# Designing a minibinder against a DUF6932 family protein

Our target is a DUF6932 family protein from Halomonadaceae, or possibly one domain of it. The site combines a β-strand with neighboring helices and loops.

The target sequence: MNISEFELTYVKNAHRLALFEAFLKFVEKADEYLHPYQLAVYGSFITNKPSPGDIDVILQGFVRKDKWDEYSPSILRLDGPIHVKPFITMSMDDVYHLKPIDNVIKNFSNTEENKLRYFDIASYVQITF

The starting binder, 68 residues long: MRFRYGDYEITIRRFRIQTPGGIVYEIILQARDRNGNVVIQITVIWRTREEAERMAAKALNFIKDFLN

Predicted complex (target, then binder):
Amino acid sequence: MNISEFELTYVKNAHRLALFEAFLKFVEKADEYLHPYQLAVYGSFITNKPSPGDIDVILQGFVRKDKWDEYSPSILRLDGPIHVKPFITMSMDDVYHLKPIDNVIKNFSNTEENKLRYFDIASYVQITF
Amino acid sequence: MRFRYGDYEITIRRFRIQTPGGIVYEIILQARDRNGNVVIQITVIWRTREEAERMAAKALNFIKDFLN
């Protein structure tokens, strides 16, 4: 699902619009520091709940080579309502394939505790850019 | 390697991997909350053990900052 389709599907009231604007700022910051990267949205934002408290994100990405010395975790904690689980790689160029986001989520979900706690993580939306 | 950092548990796993391009050193750092959920993971992959360990030290500081 691209970002326009995601907005059309889930941003249906003013409360969700405020969360989505924070999400866009988060994506801009992630794009500045990570390449390649991918993300999935899960949790109550992708349900029909009118007023979810946050947007839950799984973020996988490679730190841009020129950003290694200035990269900081606080950069990914931009705005309060975006809850990120980062899966970040710092690697030389020739070992740089992103795993499919399904594999990241599957491995995250395959621990006994993750299966019990994140059973509904099987419901996620990958956003394509 | 496993230790506590505040309310979190940090694990560091080290691998020496043979690839067609030669040996690489992979270090995986994870922080888990009290429920065992991974809240951040950083993977470091480098051609020498010294570089991998140096980057892992930076990654650990990054994790500590993220958790604060």

The binder lays its fourth strand along the target's Pro86 to Met92, pairing backbone to backbone, while its helix rests near the target's Pro73. Each variant is made from the best design so far, the template, and compared with it. All structures and binding effects here are computed, and only experiments could confirm them.

## N35Q

We begin in a binder loop, where Asn35 grazes the target's Arg117. With N35Q, the predicted effect is neutral. The pose shifts, and glutamine brushes the target's Thr111 and Glu113, apparently trading one marginal contact for another. We keep the template.

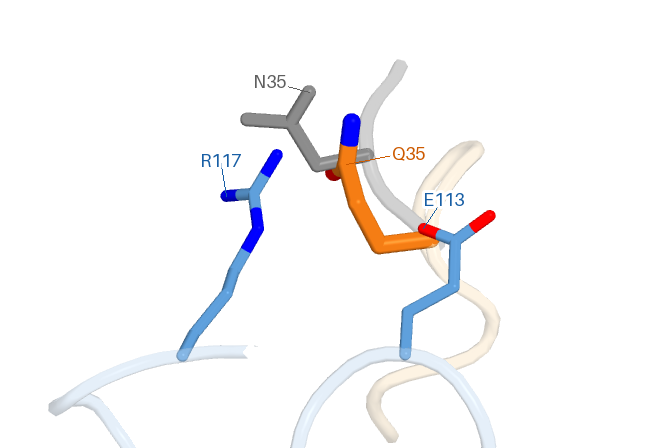
N35Q near the target's Glu113 and Arg117, with the old side chain gray, the new one orange and target residues blue. These views use one predicted model apiece and draw its polar contacts as dashes; the description keeps to bonds found in a majority of the models.

## N35K, I45L and F66L

Besides Asn35, these edits replace Ile45, which pairs with the target's Met90 and Met92 and contacts Val95, and Phe66, which lies against its Pro73, Arg77 and Pro86. The variant ranks worse. Lys35 finds no lasting partner, and Leu45 keeps the pairing. Leu66 loses Pro86 and a backbone hydrogen bond to Arg77, one plausible cost among three edits.

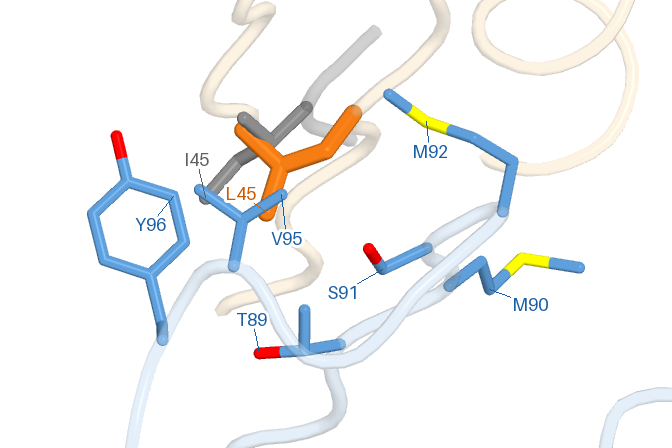
I45L beside the target's Met90, Ser91, Met92, Val95 and Tyr96.

## V39Y, Q41Y and V44F

On the binder's pairing strand, Val39 skims the target's Val84 to Pro86, Gln41 pairs with Pro86 and Ile88 and leans on Phe87, and Val44 grazes Met90. This variant comes out far behind in the prediction. No reliable pose emerges, perhaps because the added rings crowd the strand.

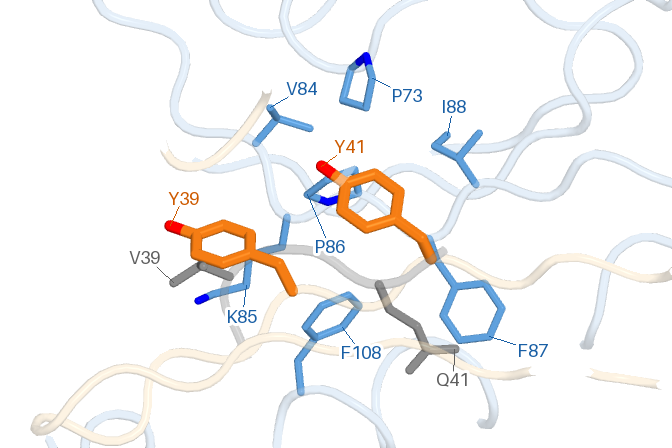
Q41Y and V39Y along the target's Val84 to Ile88.

## R47Y

The binder's Arg47 forms a salt bridge with the target's Asp94. Changing it to tyrosine leaves the ranking about level. The ring settles against the target's Met92, which may compensate for the lost charge pair. The template stays.

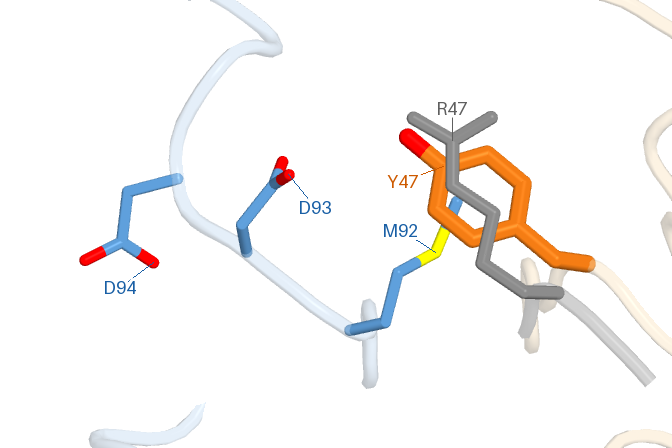
R47Y near the target's Met92, Asp93 and Asp94.

## T43Y

Thr43, midway along the binder strand, pairs with the target's Ile88 and Met90. For T43Y, the predicted effect is negative. Tyrosine keeps the pairing, contacts the target's Thr89 and hydrogen-bonds to Lys99, but the binder's Val38 loses the target's Phe87. Added contacts need not help: the ring may disturb how the strand sits.

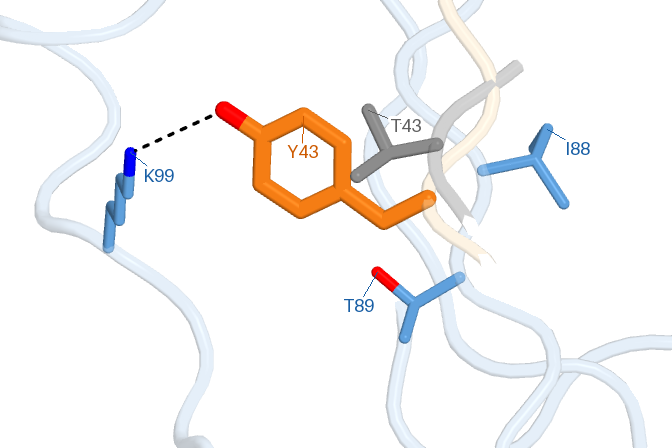
T43Y with the target's Ile88, Thr89 and Lys99.

## F62A

In the binder helix, Phe62 covers the target's Tyr71 and Pro73. Trimmed to alanine, it ranks about the same. Ala62 still reaches Pro73, and the binder's Asn37 picks up the target's Phe119. The ring seems dispensable, though the edit is not kept.

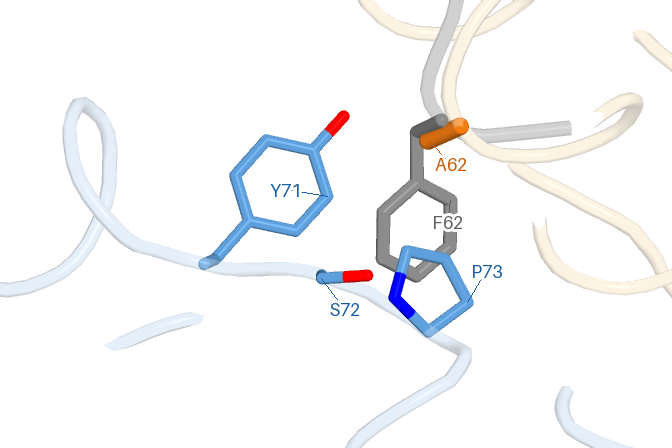
F62A facing the target's Tyr71, Ser72 and Pro73.

## F66W

One turn along, Phe66 sits against the target's Pro73, Arg77 and Pro86. F66W comes out ahead in the prediction. Tryptophan retains those contacts and the backbone hydrogen bond to Arg77, and adds Val84, so its larger ring probably covers this largely nonpolar patch more fully. This becomes the template.

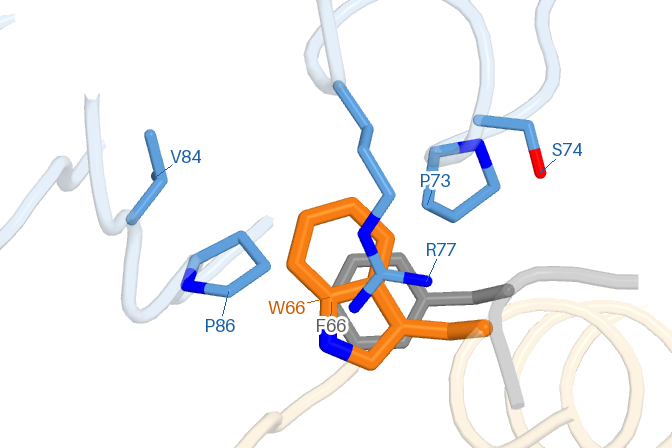
F66W among the target's Pro73, Arg77, Val84 and Pro86.

## R47I

In this template, the binder's Arg47 makes its salt bridge with the target's Asp93. The R47I variant ranks worse. Isoleucine only brushes the target's Met92, so unlike tyrosine, it seems to offer little in exchange for the charge.

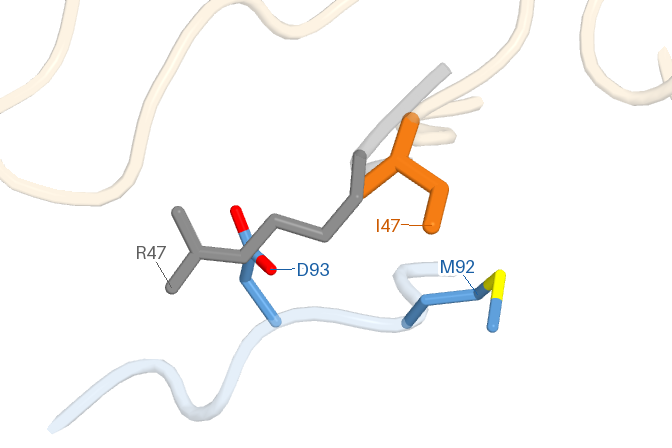
R47I beside the target's Met92 and Asp93.

## W46M and F62Q

The binder's Trp46 rests on the target's Trp68 and Met92, and Phe62 on its Tyr71 to Pro73. Together, the edits have a positive predicted effect. Met46 keeps both partners, while Gln62 hydrogen-bonds to the Tyr71 backbone and still contacts Pro73. The binder's Met55 and Lys58 also engage Trp68. Slimmer side chains may let the helix settle, though we cannot credit either edit alone. Both carry forward.

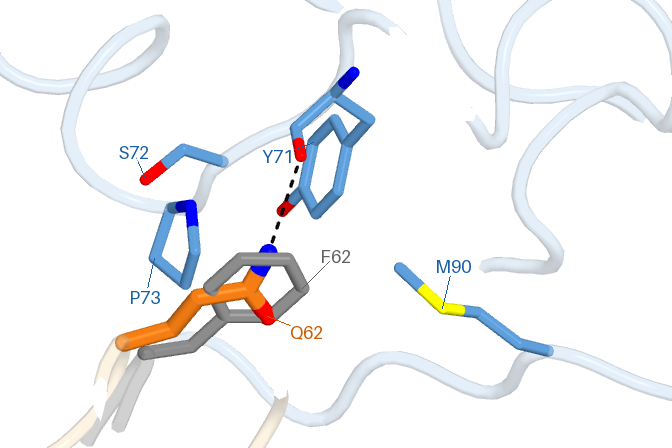
F62Q near the target's Tyr71, Ser72, Pro73 and Met90.

## I17L, I42F and M46F

Here the binder's Ile17 grazes the target's Tyr96, Ile42 grazes Pro73 and Ile88, and Met46 contacts Trp68 and Met92. The combination falls behind in the prediction. Leu17 and Phe46 keep the same partners, and Phe42 meets the target's Tyr71, Pro73 and Met90. However, the binder's Met55 loses Trp68, possibly displaced by the added bulk.

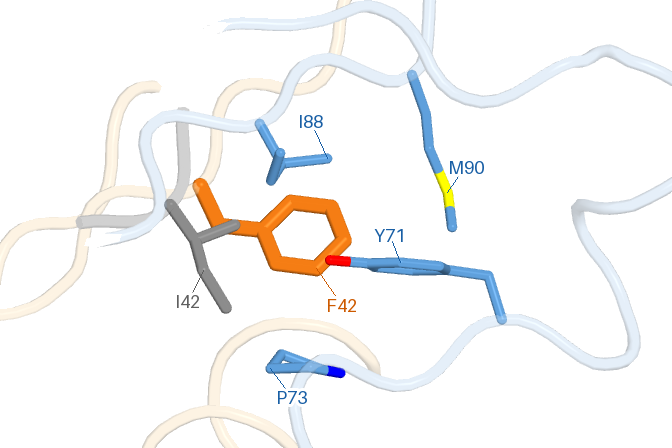
I42F among the target's Tyr71, Pro73, Ile88 and Met90.

## G36E, I40L and I45M

The binder's Gly36 lies at the edge of the target's Thr111, Ile40 against Pro73 and Pro86, and Ile45 against Thr89, Ser91 and Tyr96. This variant ranks worse. Glu36 brushes the target's Asn110, Leu40 keeps its partners, and Met45 loses Tyr96. Isoleucine's branching near the backbone suits strands, so giving it up may also cost something.

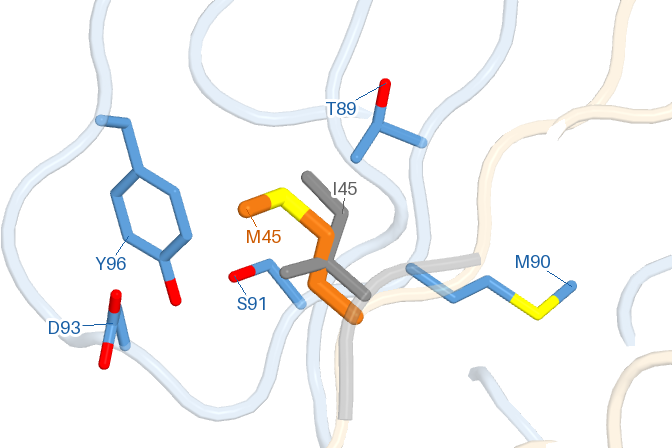
I45M near the target's Thr89, Met90, Ser91 and Tyr96.

## I40L and M46K

Ile40, on the target's Pro73 and Pro86, now changes together with Met46, on its Trp68 and Met92. The predicted effect is strongly negative, and the binder finds no convincing placement. Since Leu40 allowed a pose before, suspicion falls on lysine's charge in a hydrophobic spot, although it is not tested alone.

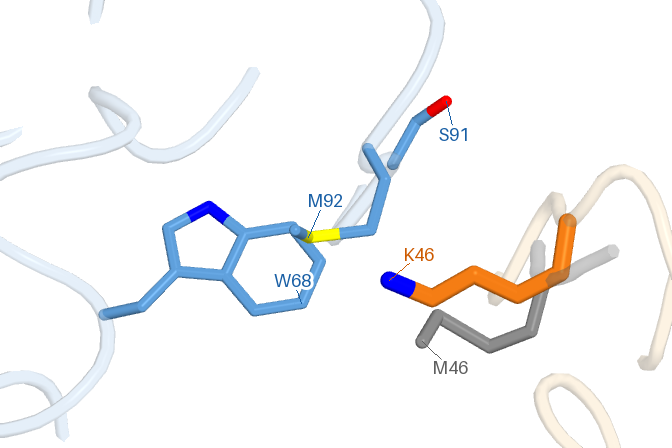
M46K by the target's Trp68, Ser91 and Met92.

## Q41N, I42E and V44N

The binder's Gln41 pairs with the target's Pro86 and Ile88, while Ile42 lightly touches Pro73 and Ile88, and Val44 skims Met90. The variant ranks far worse. Asn41 still pairs, Glu42 meets Pro73 and Asn44 stays near Met90, but the binder's Met55 loses the target's Trp68. Asparagine is a poor strand former, and glutamate may be uncomfortable against a nonpolar surface.

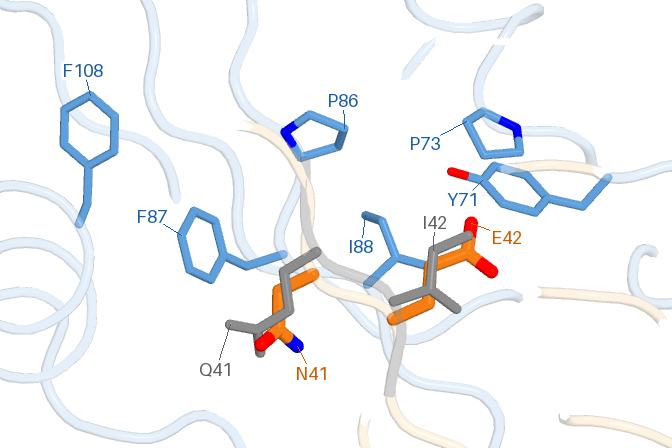
Q41N and I42E near the target's Pro73, Pro86, Phe87 and Ile88.

## I17F, V38M and T43P

The binder's Ile17 borders the target's Tyr96, Val38 nestles among Phe87, Phe108 and Tyr118, and Thr43 pairs with Ile88 and Met90. In the prediction, this set lands far behind, without a dependable pose. Proline is the likeliest cause, because it lacks the backbone NH that strand pairing needs.

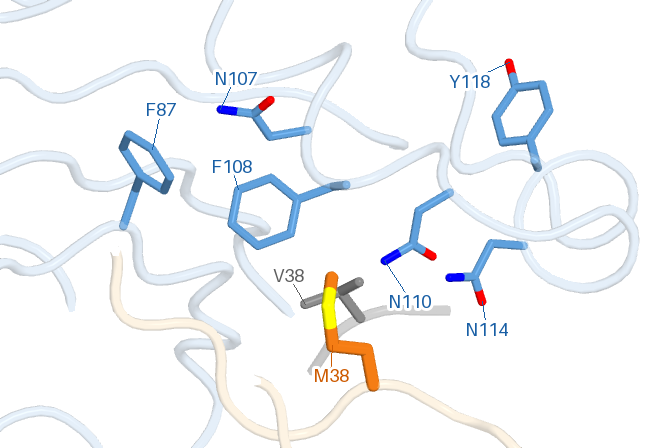
V38M among the target's Phe87, Phe108, Asn114 and Tyr118.

## T11S, A31G and N37I

The binder's Thr11 and Ala31 have no lasting target contacts, and Asn37 skims the target's Asn114, Arg117 and Tyr118. This variant ranks better. Ser11 and Gly31 still have no partners, and Ile37 only brushes the target's Lys85 and Asn114, so the contacts do not explain the gain. All three edits enter the template.

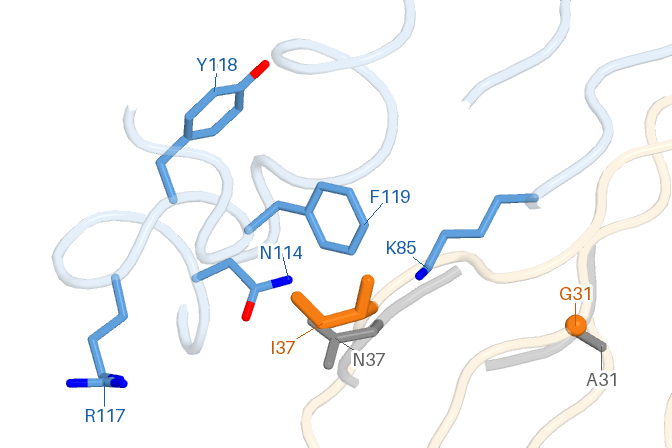
N37I and A31G, with the target's Lys85, Asn114, Arg117 and Tyr118.

## V24N, R34D and M46V

The binder's Val24 grazes the target's Asp93, Arg34 has no regular partner, and Met46 contacts Trp68 and Met92. The predicted effect is positive. Asn24 hydrogen-bonds to the target's Asp93 and Tyr96, Asp34 remains unengaged, and Val46 keeps Trp68 but not Met92. The new hydrogen bonds and a strand-friendly valine may both contribute. We carry all three forward.

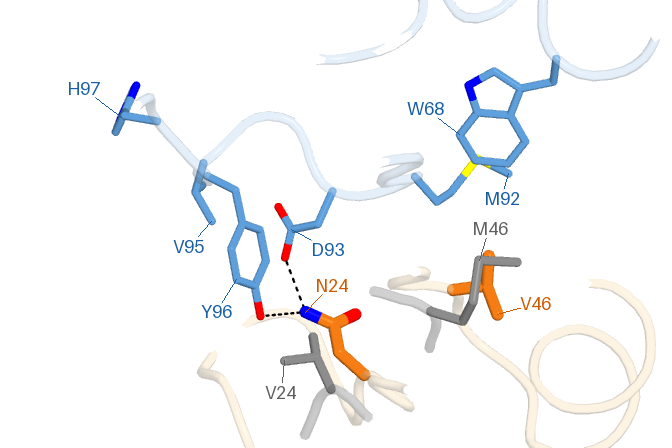
M46V and V24N near the target's Trp68, Met92, Asp93 and Tyr96.

## Q41V

We return to the binder's Gln41, paired with the target's Pro86 and Ile88 and lying on Phe87. Q41V ranks far worse. Valine keeps those contacts, though the binder's Val39 loses the target's Lys85. That hardly explains so large a drop; glutamine's length may matter, which would also fit the asparagine variant.

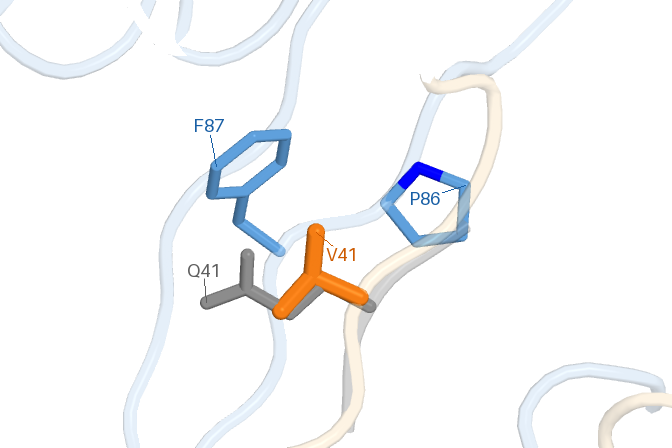
Q41V against the target's Pro86 and Phe87.

## V44L and W66Q

The binder's Val44 just reaches the target's Met90, and Trp66 spans Pro73, Arg77, Val84 and Pro86. The pair comes out far behind in the prediction. Leu44 sits more firmly on Met90, but Gln66 loses Val84, Pro86 and the hydrogen bond to Arg77. Losing the ring probably dominates, in line with the other edits at 66.

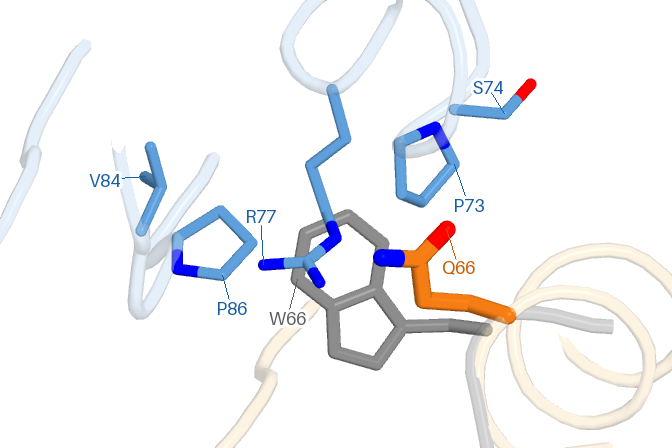
W66Q among the target's Pro73, Arg77, Val84 and Pro86.

## T43Y and M55F

The binder's Thr43 pairs with the target strand and contacts Thr89, while Met55 touches the target's Trp68 and Met90. The predicted effect is negative. Tyr43 keeps threonine's contacts, Phe55 loses Met90, and the binder's Glu26 gains a hydrogen bond to the target's Tyr96. T43Y ranked worse on its own earlier, so M55F need not be responsible.

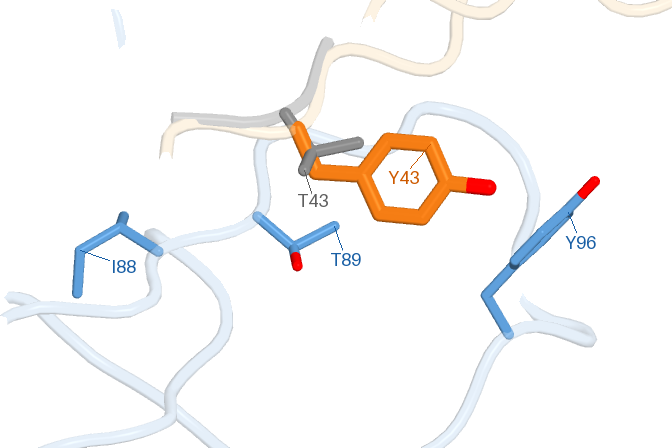
T43Y beside the target's Ile88, Thr89 and Tyr96.

## What this target wants

The best design is the template carrying T11S, V24N, A31G, R34D, N37I, M46V, F62Q and F66W. It ranks far better than the start, with a confidently predicted interface.

Its sequence: MRFRYGDYEISIRRFRIQTPGGINYEIILQGRDDNGIVVIQITVIVRTREEAERMAAKALNQIKDWLN

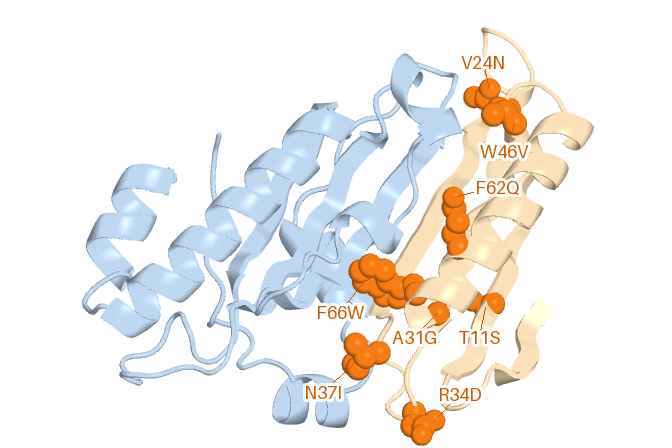
The final complex, with the target pale blue, the binder pale orange and side chains that differ from the start as orange spheres.

The predictions favor a binder strand that pairs through positions 41, 43 and 45 with the target's Pro86 to Met92. Glutamine is preferred at 41 and threonine at 43, with isoleucine retained at 40, 42 and 45. In the adjoining loop, the binder's Ile37 and Val38 meet the target's aromatic Phe108, Tyr118 and Phe87.

On the helix, the clearest preference is tryptophan at 66, covering the target's Pro73, Arg77, Val84 and Pro86. Combined edits also support a modest hydrophobic side chain at 46, joining Met55 against the target's Trp68, and polar amides at 24 and 62, where the target offers hydrogen bonds. Position 47 accepts arginine or tyrosine.

The predictions disfavor valine at 41, tyrosine at 43 and isoleucine at 47. On the less certain evidence of combined edits, they also argue against a smaller side chain at 66, and against proline, charges facing nonpolar patches or clustered aromatic rings in the pairing strand.